# Antibody substitutions against an isochorismatase family protein

The target is an isochorismatase family protein from Hyphomicrobiales: MSLPTKLVVVMAFDLADNGELAPAFDAVQFDSEERALRSARDLSRKHHGVIAWSRDAEPNIGEYGPPTTIFQSGEIPDME

The starting antibody Fv, with heavy (HC) and light (LC) chains each numbered sequentially: VH: QVQLTESGPGLVAPSQSLSITCTVSGFSLTDYSVHWVRQPPGKGLEWLVVIWEDDDKYYNSALKSRLSISKDNSKSQVFLKMNSLQTDDTAMYYCARALTLDYWGQGTTLTVSS VL: DIELTQSPATLSVTPGDSVSLSCRASQSVYKTLHWYQQKSHESPRLLIKYAFIRESGIPSRFSGSGSGTDFTLSINSVETEDFGMYFCQQGQSDVYTFGGGTKLEIK

The two are predicted to dock like this:
Amino acid sequence: MSLPTKLVVVMAFDLADNGELAPAFDAVQFDSEERALRSARDLSRKHHGVIAWSRDAEPNIGEYGPPTTIFQSGEIPDME
Amino acid sequence: QVQLTESGPGLVAPSQSLSITCTVSGFSLTDYSVHWVRQPPGKGLEWLVVIWEDDDKYYNSALKSRLSISKDNSKSQVFLKMNSLQTDDTAMYYCARALTLDYWGQGTTLTVSS
Amino acid sequence: DIELTQSPATLSVTPGDSVSLSCRASQSVYKTLHWYQQKSHESPRLLIKYAFIRESGIPSRFSGSGSGTDFTLSINSVETEDFGMYFCQQGQSDVYTFGGGTKLEIK
């Protein structure tokens, strides 16, 4: 809380009726990369594409560092 | 097609040890964790222990000194041991799969009684 | 350990009523809160994972919401097969914990 925290996120995607990737649900946040990795691995067995990533964050001022991929499976949309 | 089946002794005397086995099918123990959860008669659920696919283990804090867990990936079996049984260890014992406990066995009843 | 407090302990309702079940965590679990149903003489069944994601095969009348410490399971228009126990469970910690349960019973 007193220092920049790490934002750790898992996202999942399925194919929509038009064949494009769509989010399966809203992104899920975790408190550690280990938990996110385990969650993403589990979700990857049920969804077309899954990614877990983290970035340094200063949520009080909305500043974010570059993303680092923790886990990736299947198809995911292009991301910056 | 995913199935978990618990098997155990049913009746055990106080101070003895419990050994129960969860036999799984439809998935590999190298891909999924397995948890043990118990439920005393008429009471809620109490999580006991997990064994992760990479063999990491975490235990209920109050029971850690009495619990051990292991698995045999090639036999699709997970083994729970609990030492120093007392009458309040009487419960239904379930195994459940995955981080989110998405599949559960039918459970096996343990009665601890002289 | 993270404590989960479920309320109310018992809900008595008539089929067709809509209800909400509460789960409060002693510290933030973010969205890593799952809901299970247990009918009499059956094993628990996963209903909702990660606070809001309905498991496959679960009827759309079930929904979940919340994050952090306050979570809700909602059942829109309760059906006769919905009566039973409902438990919340947190997976944020290495040590999992369950709430004490809410009994949904016929009025």

All structures and binding outcomes here are computed predictions, and none has been checked by experiment.

## The CDR-H2, CDR-H3 and CDR-L2 loops

Problem: What does HC D56N, in CDR-H2, do to the starting design?

Solution: Predicted binding is about the same, so the start remains the working design. HC Asp56 forms a salt bridge with target Arg38 but lies near the negative target Glu34. Neutral asparagine gives up both the attraction and the repulsion, which may cancel out.

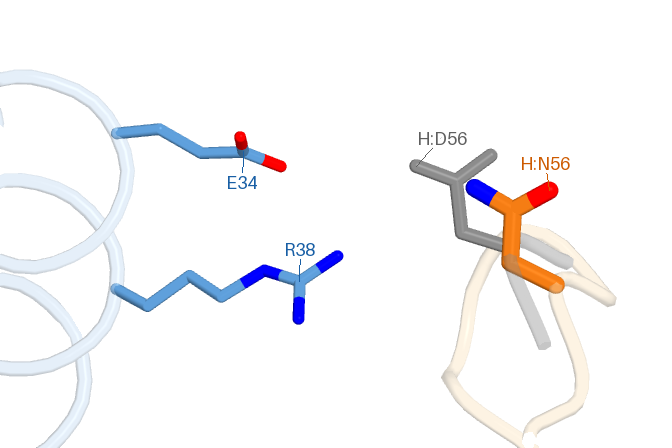
HC D56N beside target Glu34 and Arg38, with the old side chain in gray, the new one in orange and target residues in blue. Only one of the repeated predictions is pictured each time, with dashes for its possible hydrogen bonds; a bond that most other predictions lack is treated as absent in the text.

Problem: How does LC Y50T, in CDR-L2, fare?

Solution: Predicted binding is weaker, and tyrosine stays. LC Tyr50 rests against target Val28 and Phe30 and hydrogen-bonds to target Ser39. With threonine, the antibody adopts a different pose in which this residue only grazes target Ile70, suggesting that tyrosine helps position the binder.

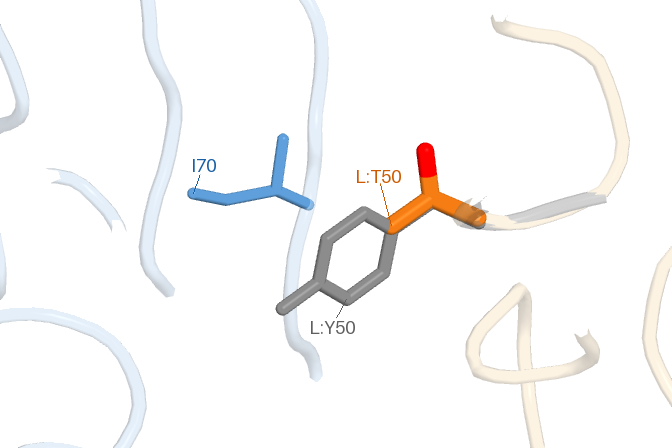
LC Y50T with target Ile70, the old binder overlaid on the new pose.

Problem: What happens when HC D56E is paired with HC T100D in CDR-H3?

Solution: The pair gives stronger predicted binding and enters the working design. The longer HC Glu56 keeps the salt bridge to target Arg38 and, in this model, avoids target Glu34. HC Thr100 hardly meets target Asp42, whereas aspartate sits near that like charge but bridges to target Lys46.

Elsewhere, HC Asp102 is no longer close to target Asp42, and LC Glu55 loses its bridge to target Lys46. Neither substitution can be credited alone.

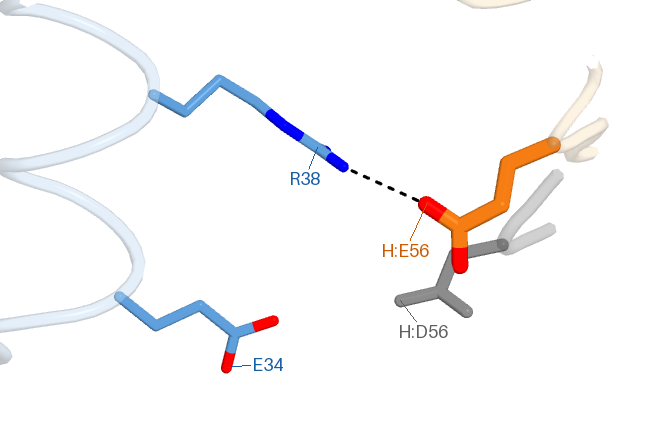
HC D56E with target Glu34 and Arg38.

Problem: What follows from LC I53D, which puts a charge in CDR-L2?

Solution: Predicted binding holds level, and isoleucine is kept. Both side chains lie against target Phe25. LC Tyr50 and Phe52 lose some packing, while new contacts include a salt bridge from HC Asp54 to target Arg38, so the shifts may offset one another.

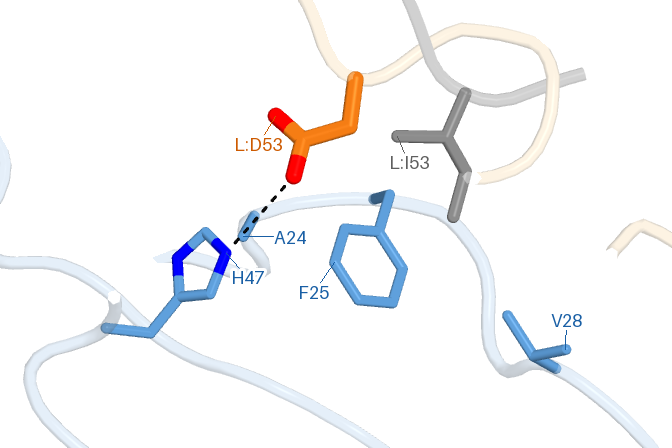
LC I53D with target Ala24, Phe25, Val28 and His47.

## The heavy chain along the target helix

Problem: How does the design respond to HC Y32K in CDR-H1?

Solution: Predicted binding is far weaker, and the variant is dropped. HC Tyr32 lies against target Arg45, so lysine plausibly replaces useful packing with repulsion between positive charges. The variant cannot be placed reliably on the target, leaving its contacts unknown.

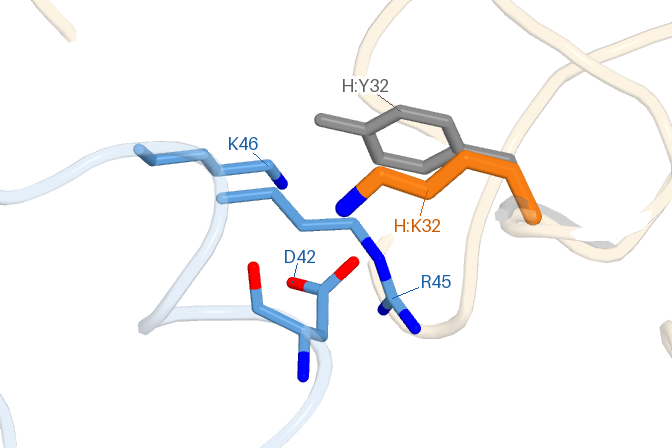
HC Y32K overlaid on the earlier pose, with target Asp42, Arg45 and Lys46.

Problem: What do HC R97P and HC D100E do together in CDR-H3?

Solution: They weaken predicted binding, and neither is kept. Proline removes a positive charge near target Lys46 but makes no consistent contact. HC Glu100 loses the bridge to that lysine while staying near target Asp42. New salt bridges from CDR-H2 apparently do not compensate. Proline might distort the loop, or glutamate might fit poorly, but the effects cannot be separated.

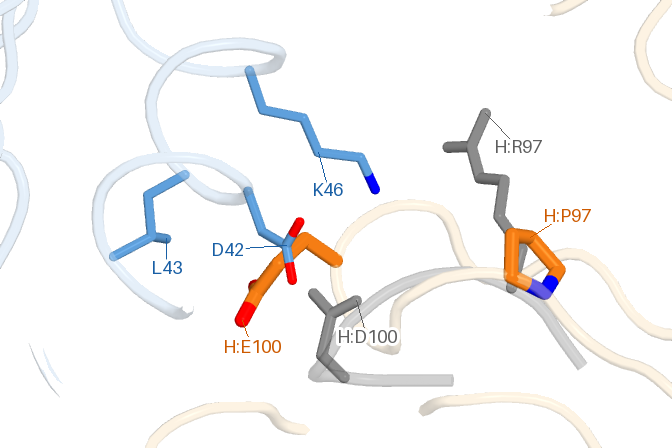
HC R97P and D100E with target Asp42, Leu43 and Lys46, the old binder overlaid on the new pose.

## CDR-L1 and the target strand

Problem: What is the effect of LC K31N in CDR-L1?

Solution: Predicted binding becomes stronger, and the working design takes the substitution. Lysine only brushes target Val28 and Gln29. Asparagine settles against the valine and hydrogen-bonds to the glutamine's backbone. Its short amide seems better matched to a nearby strand than a long, flexible lysine.

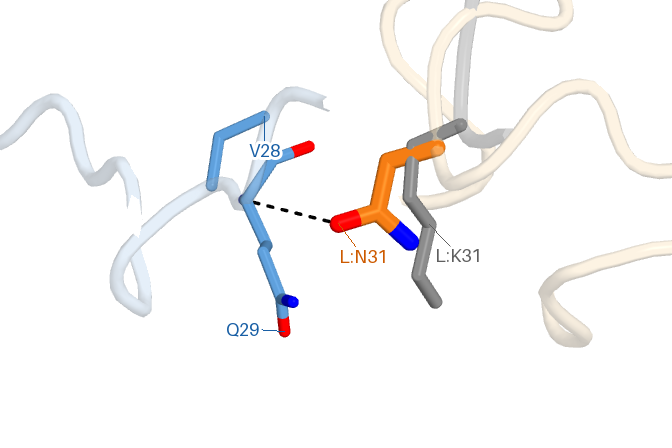
LC K31N with target Val28 and Gln29.

## Around target Asp42 and Arg45

Problem: How does HC L99T, in CDR-H3, compare with the working design?

Solution: This variant has stronger predicted binding and is carried forward. Leucine contacts target Arg38, Ser39 and Asp42. Threonine keeps the arginine contact and adds hydrogen bonds to target Asp42, one involving backbone. A small hydroxyl side chain probably suits this polar helix better. The gain comes even though HC Asp100 loses its bridge to target Lys46.

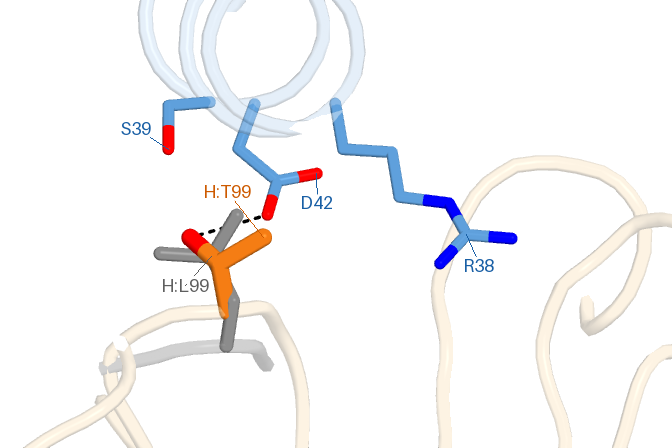
HC L99T with target Arg38, Ser39 and Asp42.

Problem: What comes of removing a CDR-H1 charge with HC D31N?

Solution: There is little change in predicted binding, so aspartate stays. Asparagine loses the salt bridge to target Arg45 but preserves the packing and backbone hydrogen bond with it. The charge itself therefore appears to add little.

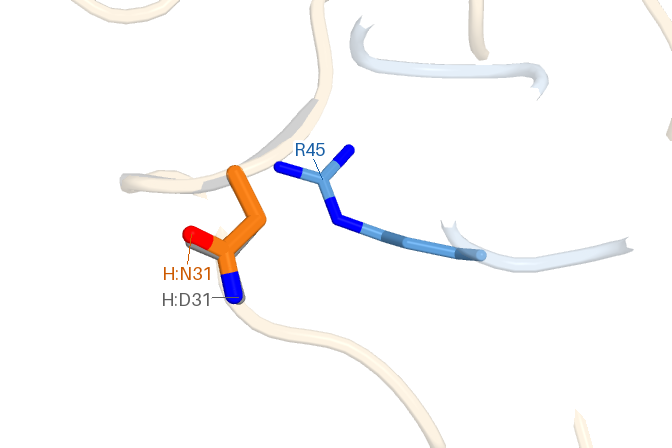
HC D31N with target Arg45.

Problem: What results from combining HC Y32F with LC G91P in CDR-L3?

Solution: Weaker predicted binding results, and both are set aside. Phenylalanine meets target Asp42 and Arg45 as tyrosine does, and LC position 91 only skims target Arg35 either way. These local contacts do not explain the decline. Elsewhere, the heavy chain gains polar contacts, while LC Gln92 loses its hydrogen bond to target Asp31 and CDR-L2 loses some packing. Either substitution could be responsible.

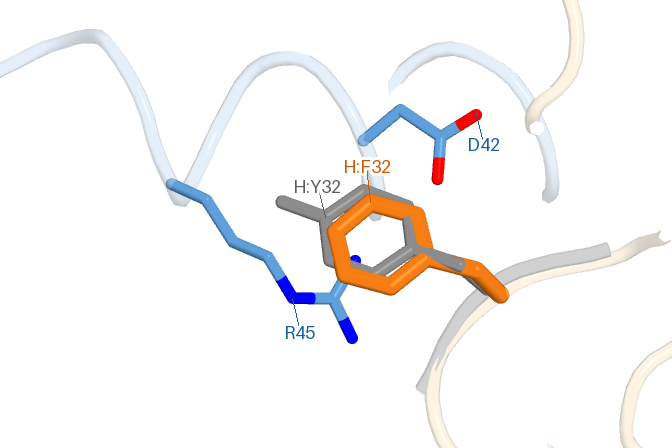
HC Y32F with target Asp42 and Arg45.

## The light chain across strand and helix

Problem: What does LC Y50V do in CDR-L2?

Solution: It makes predicted binding far weaker and is not kept. LC Tyr50 touches target Val28, Phe30 and Ser39 and hydrogen-bonds to the serine. Of these, valine reaches only target Val28, and is probably too short to span strand and helix.

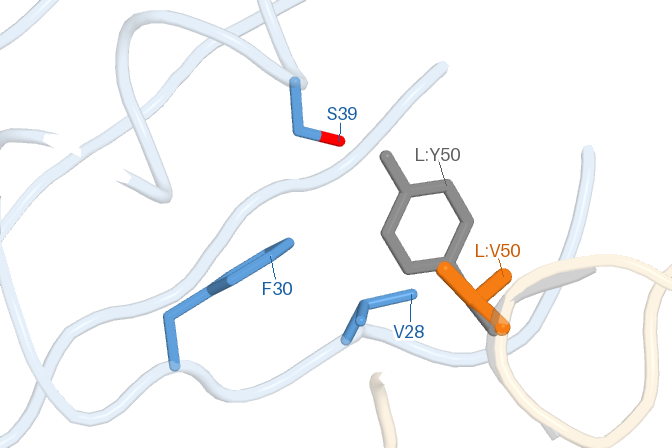
LC Y50V with target Val28, Phe30 and Ser39.

Problem: How does LC Y50F fare alongside LC D94L in CDR-L3?

Solution: Predicted binding is weaker, leaving the working design unchanged. Phenylalanine preserves the ring's packing but lacks the hydroxyl that bonds to target Ser39. Leucine gives up the salt bridge between LC Asp94 and target Arg35. Either polar loss, or both, could account for the result.

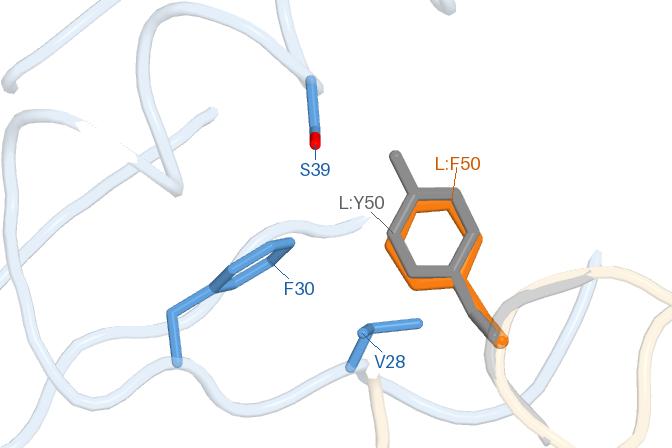
LC Y50F with target Val28, Phe30 and Ser39.

Problem: What happens with LC Q92L in CDR-L3?

Solution: Predicted binding is essentially unchanged, and glutamine stays. Leucine still rests on target Asp31, but the hydrogen bond to it disappears, as does a backbone hydrogen bond to target Arg35. These bonds may bring little net benefit, as often happens where water competes.

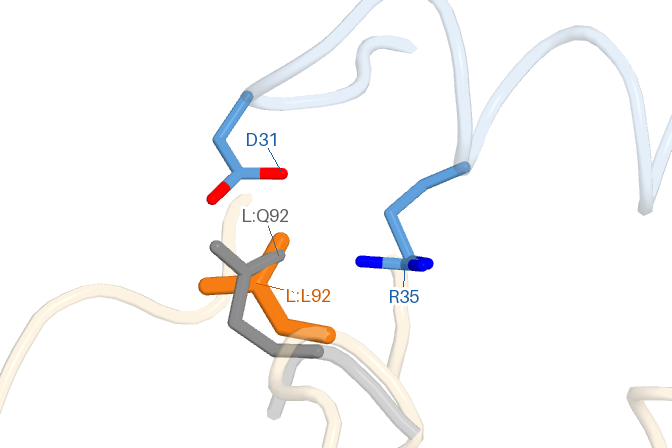
LC Q92L with target Asp31 and Arg35.

Problem: What is the joint effect of HC D102N in CDR-H3 and LC Y50R?

Solution: The pair leaves predicted binding far weaker and is discarded. HC Asn102 loses the aspartate's bridge to target Lys46. The pose changes, and LC Arg50 lies against target Ile70, away from the tyrosine's partners. This agrees with the other replacements of LC Tyr50, although the HC substitution may contribute.

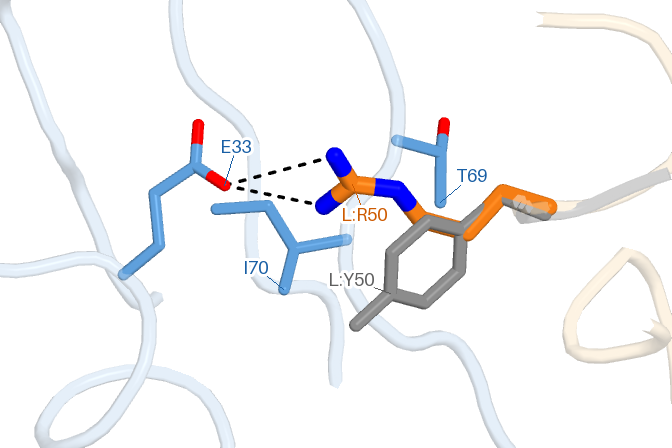
LC Y50R with target Glu33, Thr69 and Ile70, the old binder overlaid on the new pose.

Problem: How does LC T32Q, in CDR-L1, affect the design?

Solution: Predicted binding stays comparable, and threonine is retained. Threonine scarcely reaches target Phe30, whereas glutamine packs against it and hydrogen-bonds to the backbone of target Gln29. However, LC Tyr30 and Gln92 lose packing on target Gln29 and Asp31 respectively, perhaps cancelling the gain.

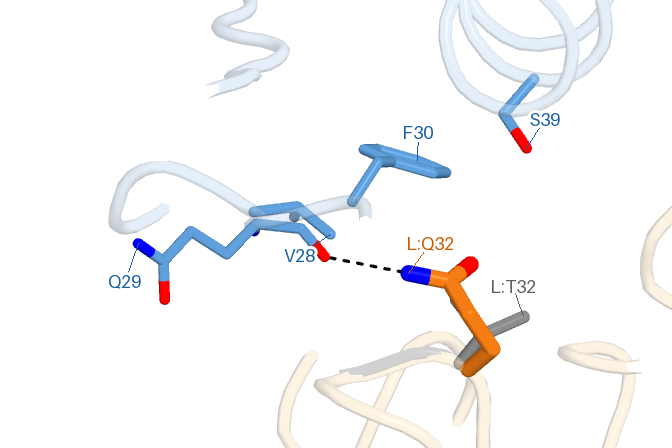
LC T32Q with target Val28, Gln29, Phe30 and Ser39.

## The whole interface

The best design carries HC D56E, L99T and T100D, plus LC K31N. Its predicted binding is far stronger than the starting design's, and its interface is modelled with confidence.

Its sequence is: VH: QVQLTESGPGLVAPSQSLSITCTVSGFSLTDYSVHWVRQPPGKGLEWLVVIWEDDEKYYNSALKSRLSISKDNSKSQVFLKMNSLQTDDTAMYYCARATDLDYWGQGTTLTVSS VL: DIELTQSPATLSVTPGDSVSLSCRASQSVYNTLHWYQQKSHESPRLLIKYAFIRESGIPSRFSGSGSGTDFTLSINSVETEDFGMYFCQQGQSDVYTFGGGTKLEIK

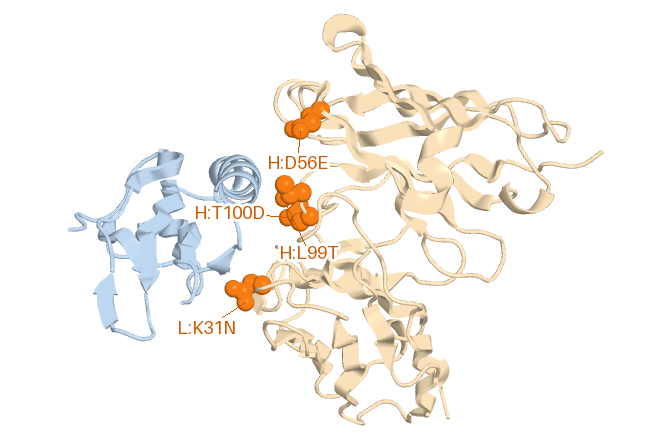
The final complex, with the target in pale blue, the binder in pale orange and side chains that differ from the start as orange spheres.

The predictions favor two tyrosine anchors: LC Tyr50 across target Val28, Phe30 and Ser39, and HC Tyr32 against target Asp42 and Arg45. They also favor compact hydrogen-bonding residues, with LC Asn31 at the target strand and HC Thr99 at target Asp42.

Acidic side chains appear to suit the helix's positive charges: HC Glu56 pairs with target Arg38, HC Asp102 with target Lys46, and LC Asp94 with target Arg35. Support for these, and for HC Asp100, comes only from paired substitutions. Some repulsion is tolerated, since HC Glu56 ends up near target Glu34 and HC Asp100 near target Asp42.

HC position 31 and LC positions 32, 53 and 92 accept the substitutions tried. The predictions argue against replacing LC Tyr50, against lysine at HC position 32 and, less certainly, against proline at HC position 97 or LC position 91.